# Side-chain swaps in a minibinder against Pseudomonas DksA

The target is the DnaK suppressor protein DksA N-terminal domain-containing protein from Pseudomonas.

Target sequence: MTKEELLAMPAADYMNDVQLAFFRNLLLARLEELHVHYRDGKVQLESLENAADPADQAGVEEQRMFLGRSLQRDAAAIQEVKVALNDMESSYGFSVLTGEPIGLERLLVCPTAMYTVDEQNRRERHQLHLARTA

Starting binder sequence: GASLDEQLEALREMVELKRERRAAGGARDPEAEARIFRKIEEARRELAAIYREIEDDLPEGSPEQEAALEEHEEQKKELIRLIRLFQRVSGQ

The predicted pose of the binder on its target:
Amino acid sequence: MTKEELLAMPAADYMNDVQLAFFRNLLLARLEELHVHYRDGKVQLESLENAADPADQAGVEEQRMFLGRSLQRDAAAIQEVKVALNDMESSYGFSVLTGEPIGLERLLVCPTAMYTVDEQNRRERHQLHLARTA
Amino acid sequence: GASLDEQLEALREMVELKRERRAAGGARDPEAEARIFRKIEEARRELAAIYREIEDDLPEGSPEQEAALEEHEEQKKELIRLIRLFQRVSGQ
């Protein structure tokens, strides 16, 4: 099934078995990509060797920090994909806040999205306001 | 509120009746399916409106808001359950 065929389906078909299978396959492919990227980052991190020269060691520490942050991002993304896959039997494609459809176009771009665009915008504005009260 | 609870009860009855008829060998009924779909859309709109009222009208973090969000969450879960059941019995 192509993206165009998916988007042409009637509104009543939203997240029926056909559409859920489409997103399940998309999420499984994304999960595999993330696992590969994570494993590659772990190999690179494990291959770093300390250096006796302080200037060279500073470069090693910078690369270690970069890889550490990359692994954390991959781990968080993997968890998001696992949550979305687990929701396939229940509420995938519907907002965790309101129950509104998140929408096929938004999920094609961000298949782990848990909010509609409007909901996400409201949450980001609210979080920005709270951060400014520190 | 009461209006969404009434909508969910009506939906539950319509979807369960459809399930029983299909299990007994009944054919698809596109007009009944269209009625159920319209009721689902009405309930979705009401569910979203209720959430917005809770956010707009009640102080963030207040006990009143938390209680209203809990009730809204249960209504949301029931609507999504009914949507899934409807889709399974409609063969979609």

All structures here are models, and every effect on binding is a computed estimate that no experiment has tested.

## Round 1

Swapping the binder's aspartate 56 to histidine, in helix 2, sends computed binding down. A negative charge is removed, but neither version has a reliable placement on the target, so no contact explains the drop. The starting design remains the parent, the design on which each new swap is made.

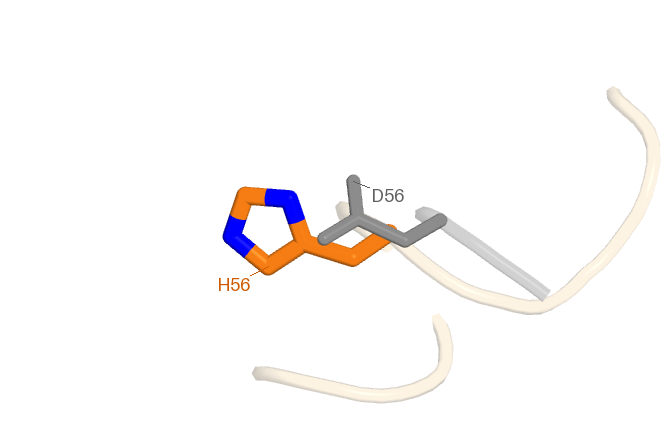
Aspartate 56 to histidine, with the parent overlaid on the new pose, the old side chain gray and the new orange; target residues, blue in other close-ups, are too distant to appear. The close-ups each come from a single predicted structure, whose polar contacts are dashed; the text counts only contacts that most of the models share.

## Round 2

With tyrosine 51 to leucine, also in helix 2, the modelled interaction gets weaker. An aromatic ring and its hydroxyl give way to a smaller aliphatic group, but the docking stays too uncertain to suggest a cause.

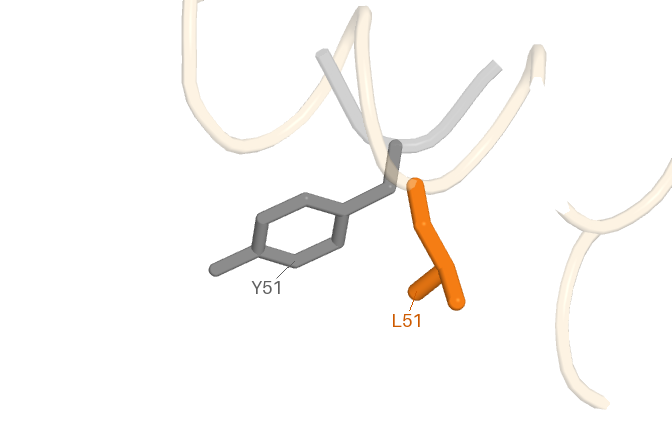
Tyrosine 51 to leucine, with the parent overlaid on the new pose and no target residue nearby.

## Round 3

Alanine 48 to lysine, glutamate 73 to isoleucine and arginine 84 to serine give a design that is inferior by the score. These swaps alter charges across helices 2 and 3 without establishing a binding mode, and their effects cannot be separated.

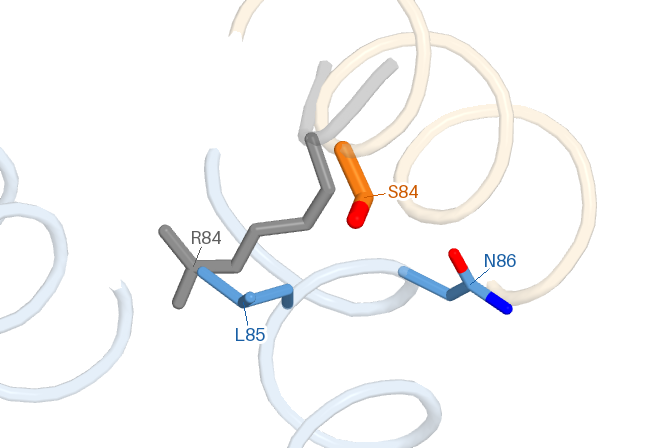
Arginine 84 to serine near target Leu85 and Asn86, with the parent overlaid on the new pose.

## Round 4

Glutamate 55 to aspartate, arginine 84 to asparagine and glutamine 87 to lysine together lower computed binding. Shortening an acid in helix 2 and shifting a positive charge along helix 3 leave the binder's position unresolved.

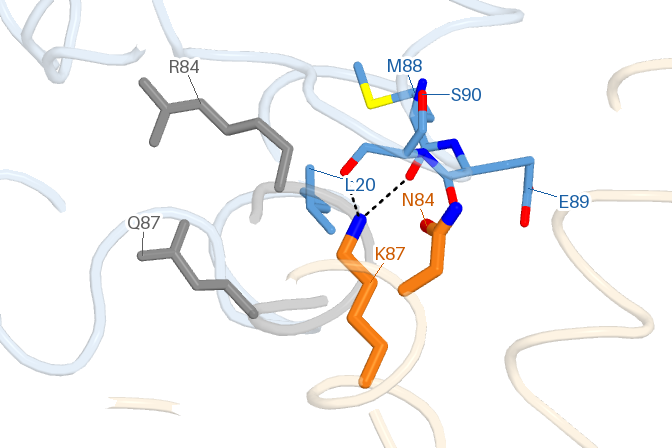
Arginine 84 to asparagine and glutamine 87 to lysine near target Leu20, Met88, Glu89 and Ser90, with the parent superimposed.

## Round 5

Aspartate 56 to serine weakens the modelled interaction. Both replacements at this position trail aspartate, with no dependable contacts to say why.

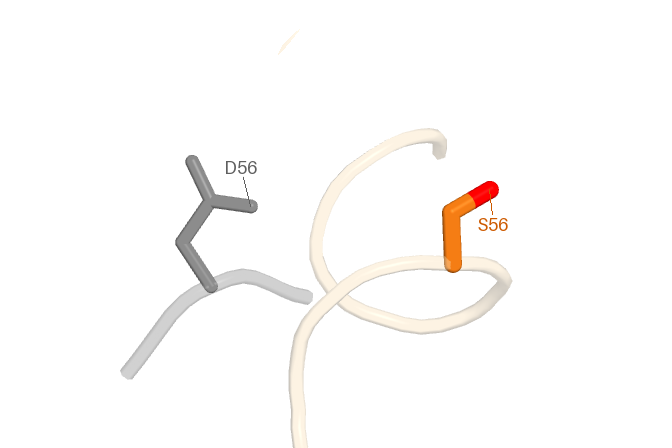
Aspartate 56 to serine, with the parent superimposed and no target residue in range.

## Round 6

Leucine 47 to tyrosine is inferior by the score. The larger, more polar side chain on helix 2 brings no well-defined interface.

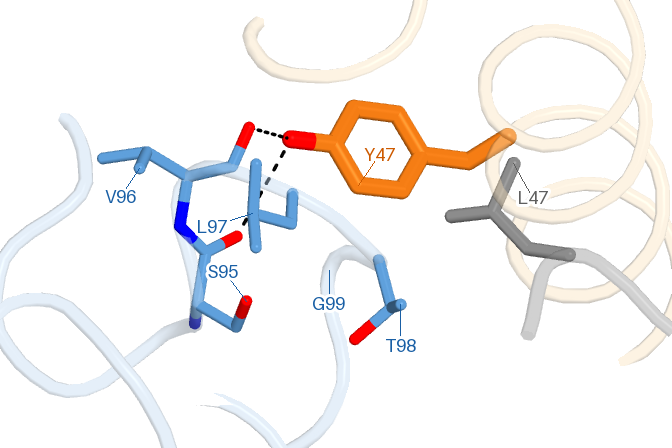
Leucine 47 to tyrosine beside target residues Ser95 through Gly99.

## Round 7

Arginine 44 to phenylalanine, glutamate 73 to leucine and lysine 76 to arginine leave computed binding about level. Despite added hydrophobic surface on helices 2 and 3, the docking remains uncertain. The starting design is still the parent.

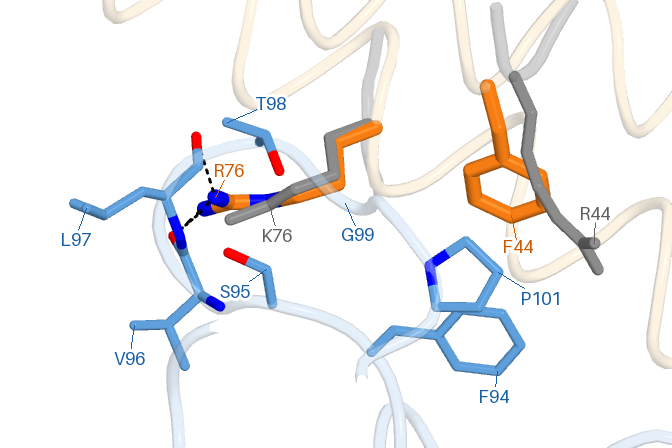
Lysine 76 to arginine and arginine 44 to phenylalanine, with target Phe94 through Gly99 and Pro101.

## Round 8

With arginine 52 to glutamine, glutamate 55 to tyrosine and isoleucine 83 to leucine, computed binding goes up sharply. The binder now takes a definite position against a target loop. Its Tyr55, in helix 2, rests on target Leu97, and its Leu83, in helix 3, meets target Phe94. Binder Gln52 only grazes target Arg122.

Covering two hydrophobic loop residues plausibly drives the gain, although this round cannot divide the credit. All three swaps pass into the new parent.

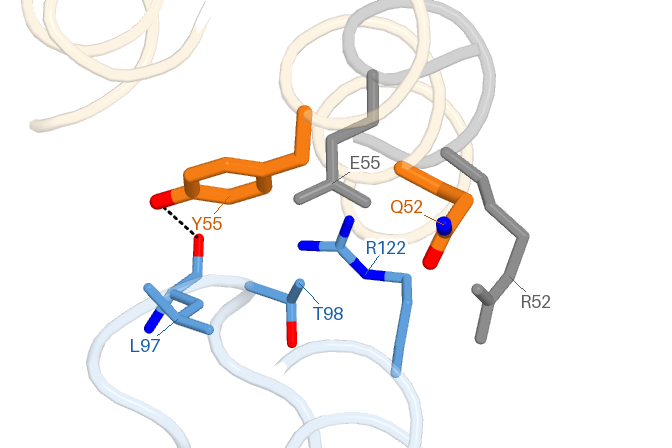
Glutamate 55 to tyrosine and arginine 52 to glutamine, with target Leu97, Thr98 and Arg122.

## Round 9

Reverting tyrosine 55 to glutamate makes the modelled interaction much weaker. The ring that lay against target Leu97 is gone, and the defined docking goes with it. A carboxylate is probably a poor partner for that nonpolar side chain. The reversal shows that binder Gln52 and Leu83 do not sustain the gain alone, and the parent keeps Tyr55.

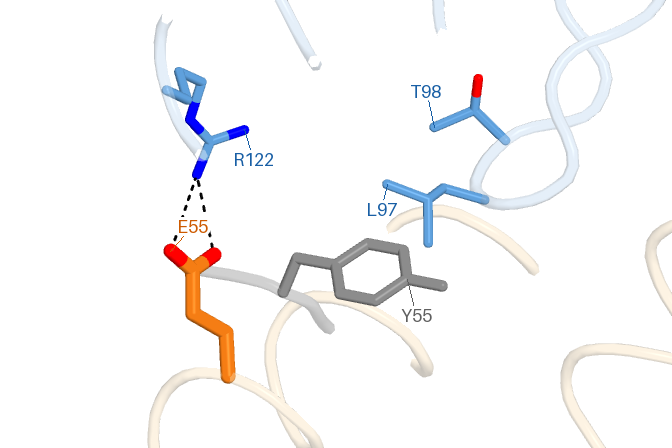
Tyrosine 55 to glutamate, with target Leu97, Thr98 and Arg122.

## Round 10

Lysine 76 to phenylalanine, in helix 3, is far inferior by the score. In the parent, the lysine hydrogen-bonds to the backbone of target Val96 and lies against target Gly99. Phenylalanine cannot donate that bond, which may be why the variant has no settled placement.

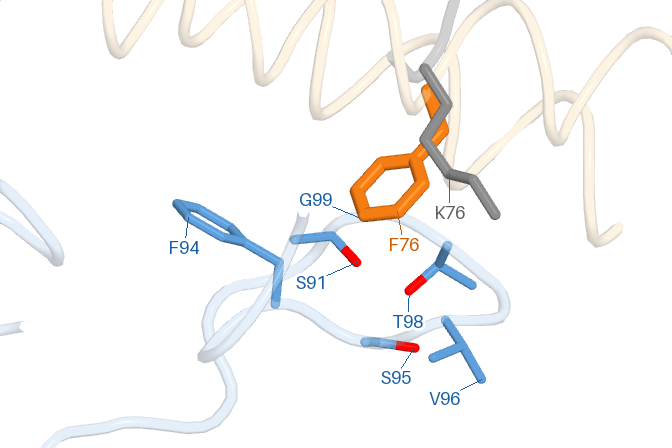
Lysine 76 to phenylalanine among target Ser91, Phe94, Ser95, Val96, Thr98 and Gly99.

## Round 11

Lysine 76 to leucine sends computed binding steeply down. The lysine's bond to target Val96 is again forfeited, and the docking becomes unreliable. Since an aliphatic group suffers as an aromatic one does, the missing amine is a likelier cause than the bulk of a ring.

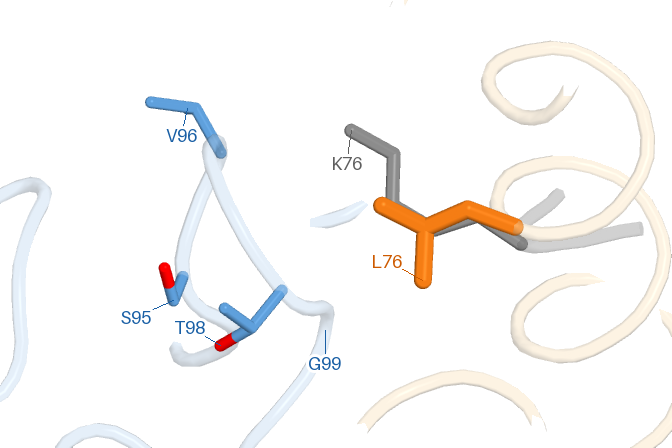
Lysine 76 to leucine beside target Ser95, Val96, Thr98 and Gly99.

## Round 12

Combining lysine 76 to phenylalanine, isoleucine 80 to valine and glycine 91 to alanine weakens the modelled interaction. Here binder Phe76 settles against target Ser91, Phe94 and Gly99, though without the hydrogen bond to Val96. The shorter binder Val80 keeps isoleucine's contact with target Phe94 but loses Ser91. Binder position 91 has no persistent partner in either form.

The loss is smaller than with Phe76 alone. Valine may make room for the ring, but its effect is not isolated from the alanine's. The parent stands.

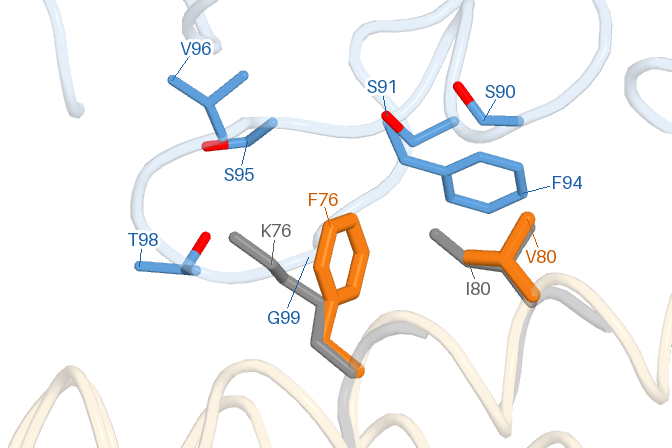
Lysine 76 to phenylalanine and isoleucine 80 to valine, with target residues including Ser91, Phe94, Val96 and Gly99.

## Round 13

Glutamine 87 to alanine, in helix 3, is superior by the score. The glutamine hydrogen-bonds to the backbone of target Ala12 and Tyr14 and touches Asn16. Alanine gives up those bonds and sits against target Asp13 and Asn16. Elsewhere, binder Ile80 gains contact with target Gly99 and binder Arg84 with target Phe94, while binder Tyr51 leaves target Leu97.

The small methyl group may let helix 3 seat more closely on the loop, outweighing the lost bonds. Alanine also generally favors a helix. This variant becomes the parent.

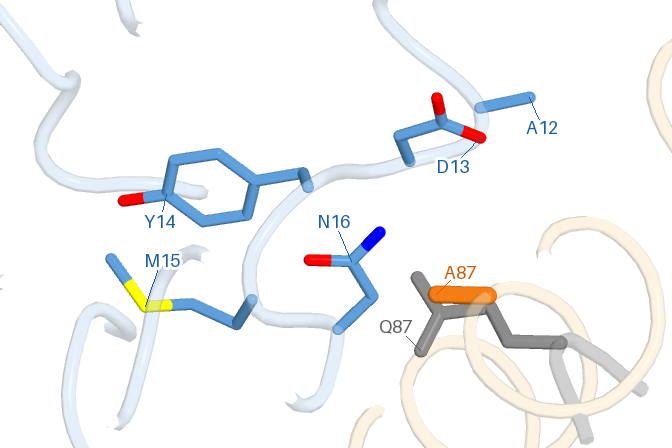
Glutamine 87 to alanine beside target residues Ala12 through Asn16.

## Round 14

On this parent, tyrosine 55 to glutamate drives computed binding far down. The tyrosine here lies against target Leu97 and Thr98 and hydrogen-bonds to the Leu97 backbone, whereas glutamate makes no lasting contact. Binder Tyr51 regains target Leu97, but binder Lys76 loses target Thr98 and binder Ile80 loses target Gly99. Tyr55 thus appears to help hold both helices against the loop.

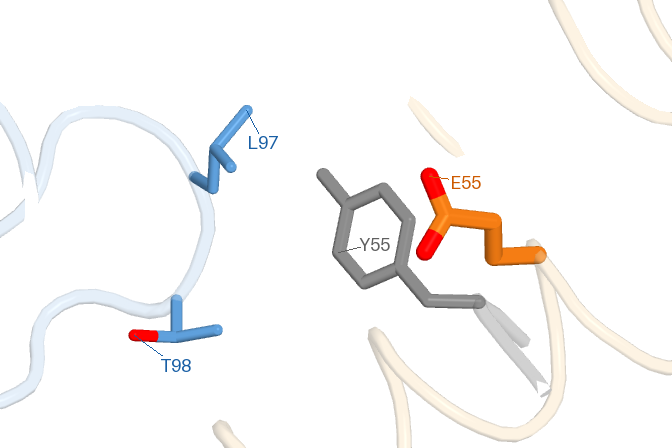
Tyrosine 55 to glutamate beside target Leu97 and Thr98.

## Round 15

Tyrosine 55 to glutamate, lysine 76 to phenylalanine and valine 89 to alanine make the modelled interaction far weaker. The backbone bonds to target Leu97 and Val96 are removed together, and no reliable docking survives. Binder Val89 has no regular target contact in the parent, so the other two swaps, each already harmful alone, are the likely causes.

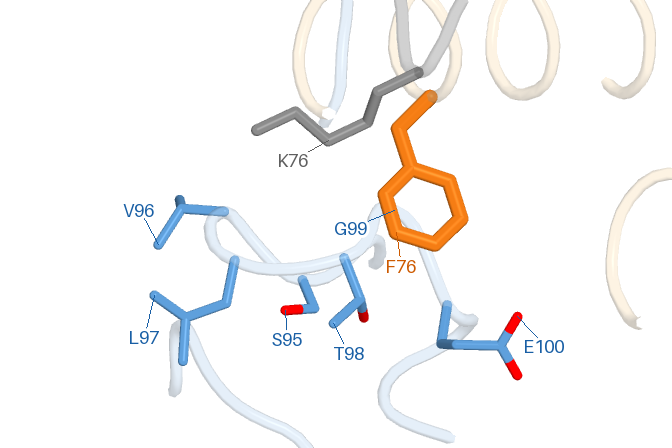
Lysine 76 to phenylalanine near target Ser95 through Glu100, with the variant overlaid on the parent's pose.

## Round 16

Leucine 17 to isoleucine, in helix 1, is far inferior by the score. The leucine makes no sustained contact with the target, yet the variant loses its defined placement, so the contacts offer no explanation. A beta-branched side chain might disturb the helix or the binder's own packing.

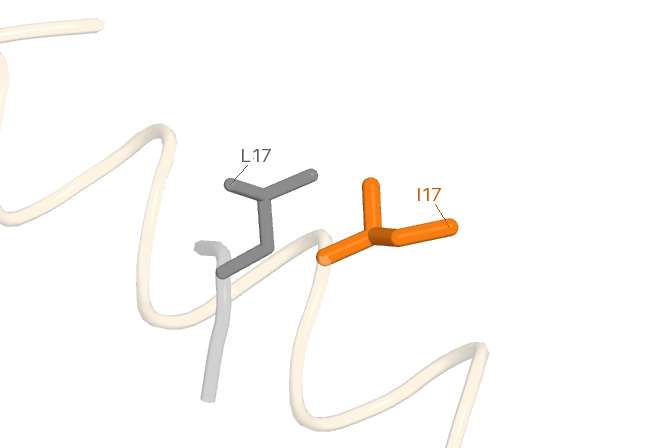
Leucine 17 to isoleucine, with no target residue close enough to show.

## Round 17

With lysine 18 to histidine, lysine 76 to phenylalanine and isoleucine 80 to valine, computed binding goes down heavily. In the parent, Lys76 bonds to target Val96 and Ile80 covers target Ser91, Phe94 and Gly99, while binder Lys18, in helix 1, has no stable target partner. The variant has no clear binding mode. Loss of the lysine's bond is again a plausible cause, and Val80 evidently does not make Phe76 tolerable in this setting.

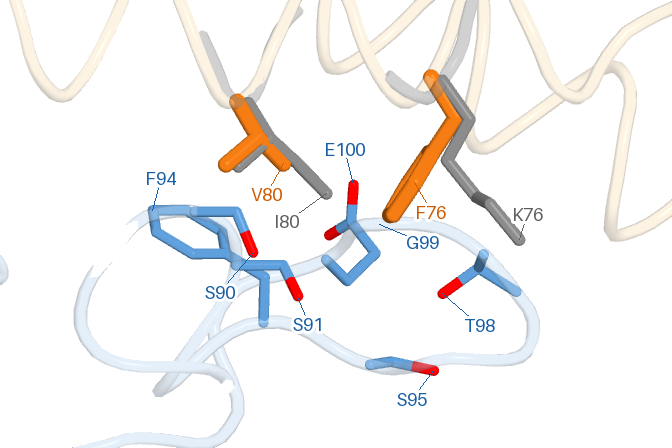
Lysine 76 to phenylalanine and isoleucine 80 to valine near target residues including Ser91, Phe94 and Gly99, with the variant overlaid on the parent's pose.

## What the target wants from a binder

The best design is the parent from round 13, far superior to the start by the score and with a confidently predicted interface. It carries arginine 52 to glutamine, glutamate 55 to tyrosine, isoleucine 83 to leucine and glutamine 87 to alanine.

Final binder sequence: GASLDEQLEALREMVELKRERRAAGGARDPEAEARIFRKIEEARRELAAIYQEIYDDLPEGSPEQEAALEEHEEQKKELIRLLRLFARVSGQ

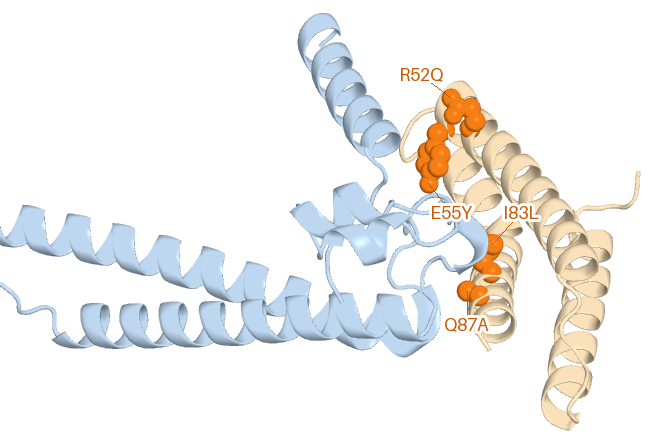
The final complex, with the target pale blue, the binder pale orange and side chains changed from the start as orange spheres.

The predictions favor a binder whose helices 2 and 3 clasp the target loop from Phe94 to Pro101, combining nonpolar packing with hydrogen bonds to its backbone. The best-supported choices are tyrosine at binder position 55, engaging target Leu97 and Thr98, and lysine at 76, donating a bond to target Val96. At binder position 87, facing target Asp13 and Asn16, small alanine is preferred to glutamine.

Other contacts appear in the model but are not tested singly. The binder's aliphatic Ile80 and Leu83 cover target Phe94, as does its Arg84, which also bonds to the backbone of target Met88 and Ser90. Binder Arg44 and Arg88 form salt bridges with target Glu100 and Asp17, respectively. Binder Phe37, Ala48, Tyr51 and Glu60 meet target Ala12, Glu100, Thr98 and His126, in that order.

The predictions disfavor an acid at binder position 55, a purely hydrophobic side chain at 76, and isoleucine in place of Leu17, even though that leucine holds no steady contact with the target.